# Side-chain edits in a minibinder against a DUF305 protein

The target was a DUF305 domain-containing protein from Actinomycetes.

Target sequence: MTALLLVGLLAACQQGPPPPPPPSPATTSQTGYGPTERAFVELAISTGEQAVKLVGLTGRDDLKRNRATELTELRKLLDAPYADNHAGHDMPGMPTDAEIALAATSEEARDQFVRAHLTESLEVLRSAKQAITHPPTAAVVELMERHRTEELAAG

Starting binder sequence: MTKEEFMEKYGLSEYEYEILRKYLRFQLGDKEEAIDKFLDAIADNPEVDKRQMKHAVVLMYLVNAAMEARQ

Modelled complex:
């Protein structure tokens, strides 16, 4: 019941996929747009803005179109102006400035970082799906998850 | 285990590590030695891998946002 019941990590170890996080006010009582949804949307916009730079170096129009569509839908969810200085800059699936710079000079690095973006952001979306209860936000999560699945199948 | 060793073991950025510590502060209180011991226990568990840790960090990021809003 102790420190090991900081549950997300222990349960992930013992049961395979991690269990959902403990109930929060947004999870237990409401399906409205709350701090969890705002945190996700801000993370997803930060990730998507970096992803646009990376996929812009490819010849893959599906990636370019899908990132643009996702950013449009994510921005519709914002309840306040988006600030460019977000917590998501070093999160899984988010291309870094260093990676983008290297991808611009190396096709091998570019392809590696594109694949890392696709696989890691898909996992982020699957994790976020467990915590998101606001139906319009969940619909965008599902759209993005579908895009990643299609993009991985095409490449 | 040091912070640097923990981060290397699980492939965590500084930012991801801070998310994990913030989550543990919400759960265990602001007791850095207790948090360090908990992280050692995680690292001693051979079933915790990088993939599971990355999933957990995303969930912690989301939970942290909800917990901060309650303060």
């Amino acid at each position: 019941m102790t420190a090991l019941l900081l549950v997300g990590l222990l349960a992930a170890c013992q049961q395979g996929p991690p269990p959902p996080p403990p109930p929060s006010p947004a999870t237990t009582s409401q399906t409205g747009y709350g701090p969890t949804e705002r945190a996700f949307v801000e993370l997803a916009i930060s990730t998507g803005e970096q992803a646009v730079k990376l996929v812009g170096l490819t010849g893959r129009d599906d990636l370019k179109r899908n990132r643009a569509t996702e950013l449009t839908e994510l921005r519709k969810l914002l309840d306040a102006p988006y600030a460019d200085n977000h917590a998501g800059h070093d999160m899984p699936g988010m291309p870094t400035d260093a990676e983008i710079a290297l991808a611009a000079t190396s096709e091998e690095a570019r392809d590696q970082f594109v694949r890392a973006h696709l696989t890691e952001s898909l996992e982020v979306l699957r994790s976020a799906k467990q915590a998101i209860t606001h139906p319009p936000t969940a619909a965008v999560v599902e759209l993005m998850e579908r895009h990643r699945t299609e993009e991985l199948a095409a490449g | 285990m040091t912070k640097e060793e923990f981060m290397e073991k699980y492939g965590l950025s500084e930012y991801e590590y801070e998310i994990l510590r913030k989550y543990l502060r919400f759960q265990l209180g602001d007791k850095e030695e207790a948090i360090d011991k908990f992280l050692d226990a995680i690292a001693d568990n051979p079933e915790v891998d990088k993939r599971q840790m990355k999933h957990a960090v995303v969930l912690m990021y989301l939970v942290n946002a909800a917990m901060e809003a309650r303060q």

Nothing here was measured; every structure and every effect on binding is a prediction.

## Valine 58 to glutamate and tyrosine 61 to isoleucine

Under valine 58 to glutamate and tyrosine 61 to isoleucine, predicted binding was far worse than for the starting design, which remained the template, the best design so far. In the binder's fourth helix, Val58 had rested against target Val124, while Tyr61 had touched target Ala39 and Leu43 and hydrogen-bonded to the Ala39 backbone. The variant could not be placed reliably. Either a charge on this nonpolar surface or loss of the phenol could explain the result.

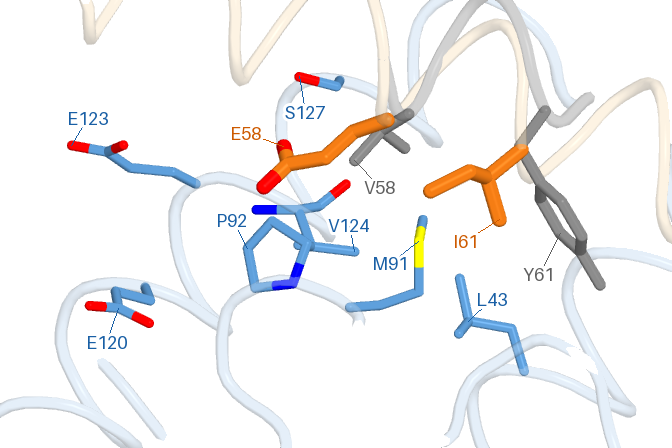
Tyrosine 61 to isoleucine and valine 58 to glutamate, laid onto the template's pose, with old side chains gray, new ones orange and target residues, including Leu43, Met91 and Val124, blue. Only one of the repeated predictions is pictured each time, with dashes for its possible hydrogen bonds; the discussion ignores those that don't recur across predictions.

## Glutamate 16 to glycine and leucine 24 to glutamate

Carrying glutamate 16 to glycine and leucine 24 to glutamate, the binder was predicted to be much weaker than the template. In its second helix, Glu16 had lain against target Met91, and Leu24 had grazed target Leu6. No dependable binding geometry emerged. Glycine removes a side chain and can loosen a helix, while glutamate may suit a leucine's surroundings poorly; the effects were not separated.

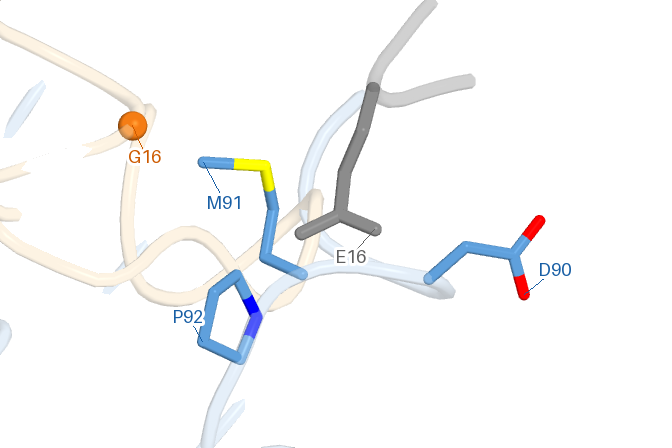
Glutamate 16 to glycine, laid onto the template's pose beside target Asp90, Met91 and Pro92.

## Tyrosine 15 to arginine and valine 48 to glutamate

Tyrosine 15 to arginine with valine 48 to glutamate amounted to a large downgrade in predicted binding. The binder's Tyr15, in the second helix, had contacted target Met91, and its loop residue Val48 had met target Cys13. Both edits brought charge to nonpolar partners, which may be why the variant's placement became uncertain.

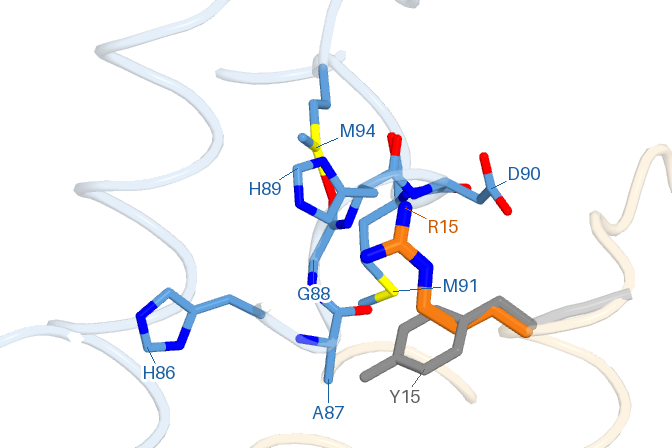
Tyrosine 15 to arginine, laid onto the template's pose near target His86, His89 and Met91.

## Leucine 59 to aspartate and alanine 65 to phenylalanine

Given leucine 59 to aspartate and alanine 65 to phenylalanine, the binder was expected to bind far worse. Along its fourth helix, Leu59 had leaned on target Ser127, and Ala65 had just reached target Pro35 and Ala39. The modelled complex was unreliable. Aspartate may have destabilized the helix, or phenylalanine may have lacked room.

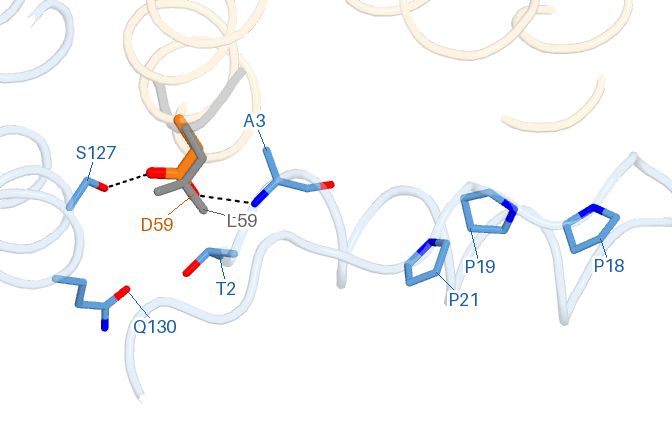
Leucine 59 to aspartate, with target Pro19, Pro21, Ser127 and Gln130.

## Leucine 20 to phenylalanine and valine 58 to serine

Once leucine 20 to phenylalanine and valine 58 to serine were introduced, the modelled interaction weakened. Binder position 20, in the second helix, had no lasting target contact with either residue. Ser58 still met target Val124, but with less nonpolar surface. The binder shifted, and its His55 gained contacts with target Glu123, Arg126 and Ser127. Poorer packing at 58, or strain from Phe20, may have outweighed these gains.

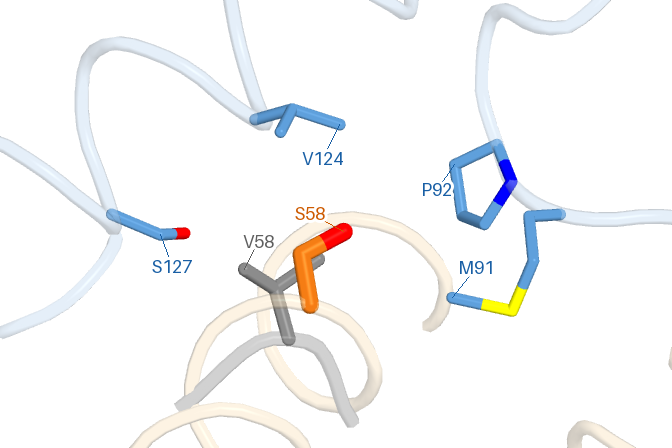
Valine 58 to serine, with target Pro92, Val124 and Ser127.

## Leucine 62 to isoleucine

Leucine 62 to isoleucine made the binder looser than the template in the prediction. From the fourth helix, Leu62 had nestled among target Thr36, Ala39, Phe40 and Ala128; its isomer gave no trustworthy placement. Since both are hydrophobic, shape probably mattered: isoleucine branches closer to the backbone and fills a pocket differently.

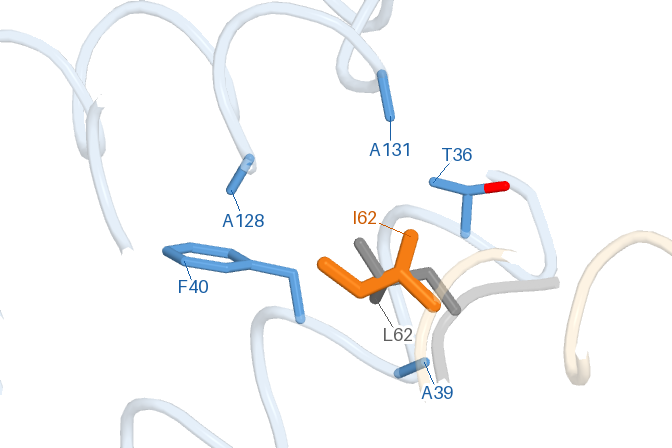
Leucine 62 to isoleucine, with target Thr36, Ala39, Phe40 and Ala128.

## Alanine 41 to tryptophan

Under alanine 41 to tryptophan, predicted binding was essentially unaffected, and the edit was not kept. Ala41, in the binder's third helix, had made no consistent target contact. The indole reached target Ala11 and Gln14 as the binder repositioned, but added contact brought no evident benefit.

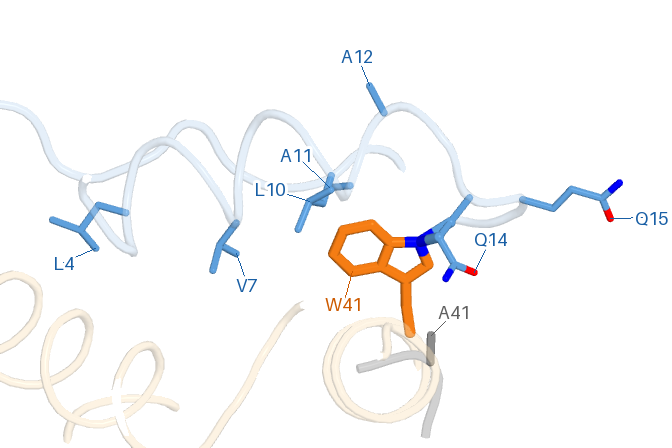
Alanine 41 to tryptophan, with target Leu10, Ala11 and Gln14.

## Glutamine 52 to tyrosine

Carrying glutamine 52 to tyrosine, the binder was predicted to be little different from the template, which was retained. Gln52, in the fourth helix, had hydrogen-bonded to the backbone of target Ala12, whereas tyrosine only brushed target Val7, Gly8 and Leu9. That hydrogen bond therefore seemed dispensable.

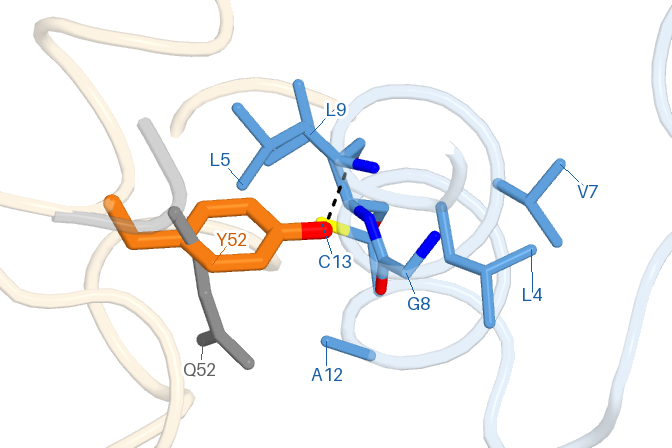
Glutamine 52 to tyrosine, with target Val7, Gly8, Leu9 and Ala12.

## Tyrosine 15 to glutamate

Tyrosine 15 to glutamate was a severe downgrade to computed binding. The ring had rested on target Met91, and without it the binder found no well-defined position. Lost aromatic packing was a plausible cause, perhaps compounded by repulsion from target Asp90.

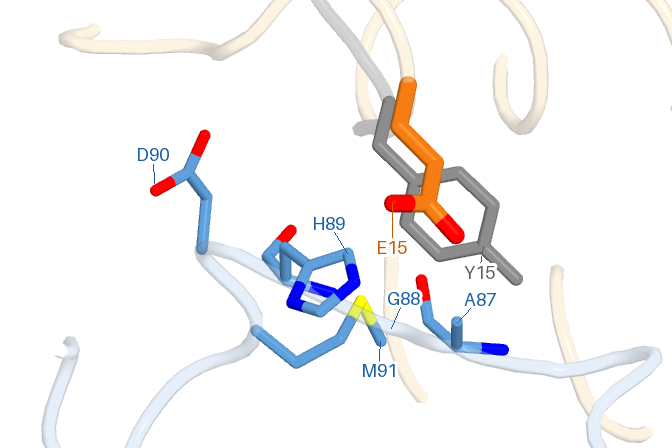
Tyrosine 15 to glutamate, with target His89, Asp90 and Met91.

## Arginine 70 to tryptophan

Given arginine 70 to tryptophan, the binder was expected to bind much as before, so the template stood. Near the end of the fourth helix, Arg70 had skimmed target Pro25; tryptophan settled on target Pro23. The complex rearranged, bringing binder Ala56 and Leu59 against target Leu6 and Ala3, respectively. These additions apparently offered little net advantage.

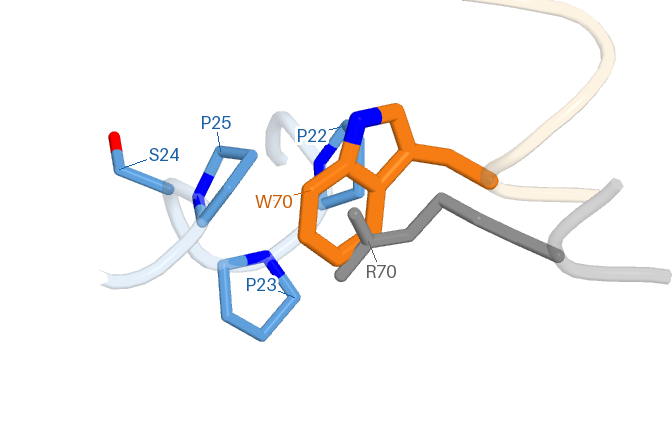
Arginine 70 to tryptophan, with target Pro23, Ser24 and Pro25.

## Methionine 53 to tyrosine

Once methionine 53 to tyrosine was introduced, the predicted interaction weakened sharply. Met53, in the binder's fourth helix, had no persistent target partner, and the variant could not be positioned with confidence. The contacts did not explain the loss, although the rigid ring might have disturbed the binder's own fold.

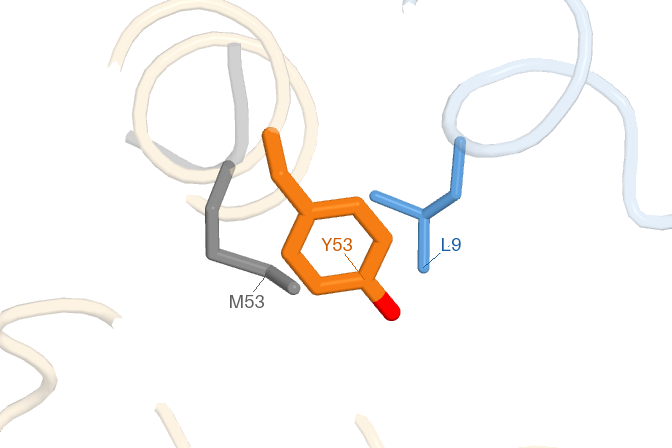
Methionine 53 to tyrosine, laid onto the template's pose with target Leu9.

## Glutamate 16 to methionine and valine 48 to serine

Glutamate 16 to methionine and valine 48 to serine made the binder tighter in the prediction, and this variant became the template. Where Glu16 had touched only target Met91, Met16 spread across Asp90, Met91 and Pro92. Ser48 gave up the binder loop's contact with target Cys13. An uncharged, flexible side chain plausibly suited a nonpolar patch bordered by aspartate, but neither edit was tested alone.

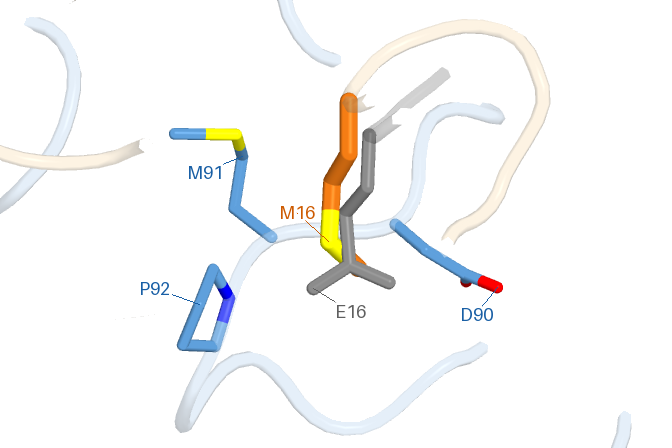
Glutamate 16 to methionine, with target Asp90, Met91 and Pro92.

## Tyrosine 15 to arginine and phenylalanine 38 to valine

Under tyrosine 15 to arginine and phenylalanine 38 to valine, computed binding was worse than for the new template. There, binder Tyr15 had contacted target His86, His89 and Met91; arginine kept only His89 as the binder moved. In the third helix, position 38 exchanged faint contacts with target Leu9 and Leu10 for faint ones with Val7 and Ala11. Reduced packing at 15 was a likely contributor, though Val38 could also have mattered.

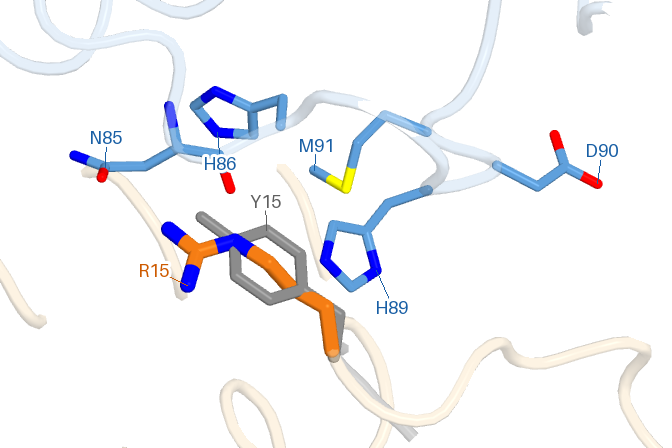
Tyrosine 15 to arginine, with target His86, His89 and Met91.

## Tyrosine 15 to glutamine

Carrying tyrosine 15 to glutamine, the binder was predicted to be weaker than the template. Glutamine touched and hydrogen-bonded to target His89 but lost His86 and Met91. In the shifted complex, binder Ala65 gained target Pro35, while binder Ser13 lost its hydrogen bond to the target's Asp90 backbone and binder Leu62 left target Thr36. A new polar contact apparently could not replace the ring's broad surface.

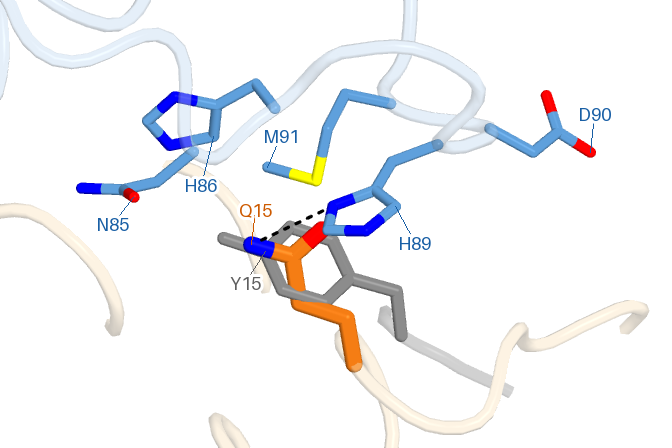
Tyrosine 15 to glutamine, with target His86, His89, Asp90 and Met91.

## Histidine 55 to asparagine

Histidine 55 to asparagine proved an upgrade to predicted binding and was carried into the template. In the fourth helix, His55 had contacted target Thr2 and Glu123 and hydrogen-bonded to Glu123 and Ser127. Asn55 retained only the packing and hydrogen bond with Glu123. The binder also shifted, parting its Leu62 from target Thr36. These losses did not explain the improvement; the smaller amide may have let the helix sit more comfortably.

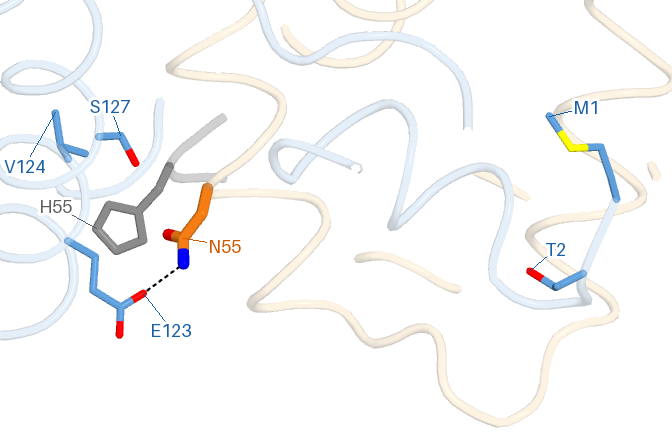
Histidine 55 to asparagine, with target Thr2, Glu123 and Ser127.

## Leucine 28 to tyrosine and serine 48 to valine

Given leucine 28 to tyrosine and serine 48 to valine, the binder was expected to bind about as well as the template, and neither edit was kept. Neither old residue had steadily engaged the target. Tyr28, in the second helix, grazed target Pro19, and Val48 met target Leu6. As the binder moved, its Ile42 reached target Leu10 and its Leu62 regained target Thr36, but its Asn55 lost packing against target Glu123. That valine could return without evident cost suggested, without proving, that Met16 had driven the earlier gain.

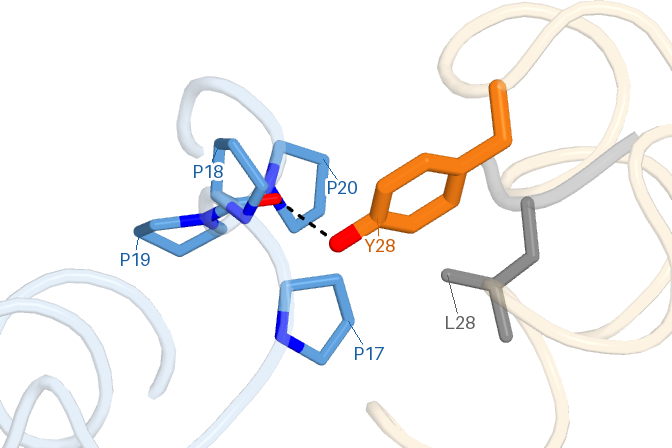
Leucine 28 to tyrosine, with target Pro17 through Pro20.

## The resulting design and what the predictions favored

The best design combined glutamate 16 to methionine, valine 48 to serine and histidine 55 to asparagine. It was predicted to bind far better than the starting design, through a confidently modelled interface.

Final binder sequence: MTKEEFMEKYGLSEYMYEILRKYLRFQLGDKEEAIDKFLDAIADNPESDKRQMKNAVVLMYLVNAAMEARQ

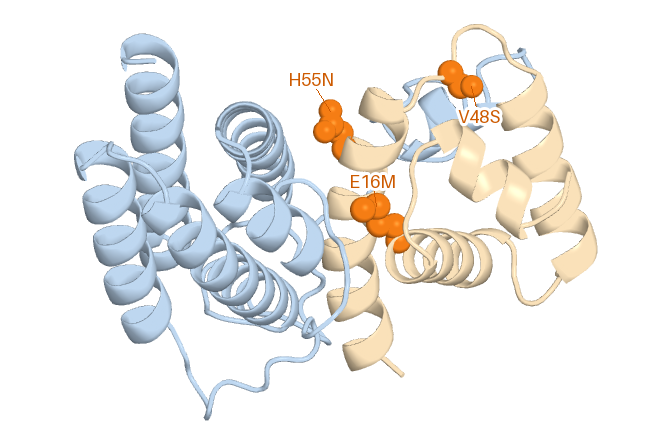
The whole final complex, with the target pale blue, the binder pale orange and side chains that differ from the start as orange spheres.

Against the target loop from His86 to Pro92, the predictions favored broad, uncharged side chains: tyrosine at binder position 15, probably methionine at 16, and the untested Ile19 beside them. All three met target Met91, while binder Ser13 hydrogen-bonded to the loop's backbone.

Against the target's helices, they favored a largely nonpolar face on the binder's fourth helix. Val58 lay on target Pro92 and Val124, Tyr61 linked target Ala39 and Leu43 with His86 and Met91, and Leu62 fitted among target Ala39, Phe40, Ala128 and Ala131. Of these three binder positions, only 62 was edited alone. Beside target Glu123, a compact asparagine at 55 was preferred to histidine.

The predictions disfavored glutamate or glutamine at binder position 15, isoleucine at 62 and tyrosine at 53, as well as paired edits that put charge at 15, 58 or 59. Added aromatic bulk at 41, 52 or 70 brought no clear gain. Overall, they favored well-fitted packing around target Met91 and the neighboring helices over simply adding contacts.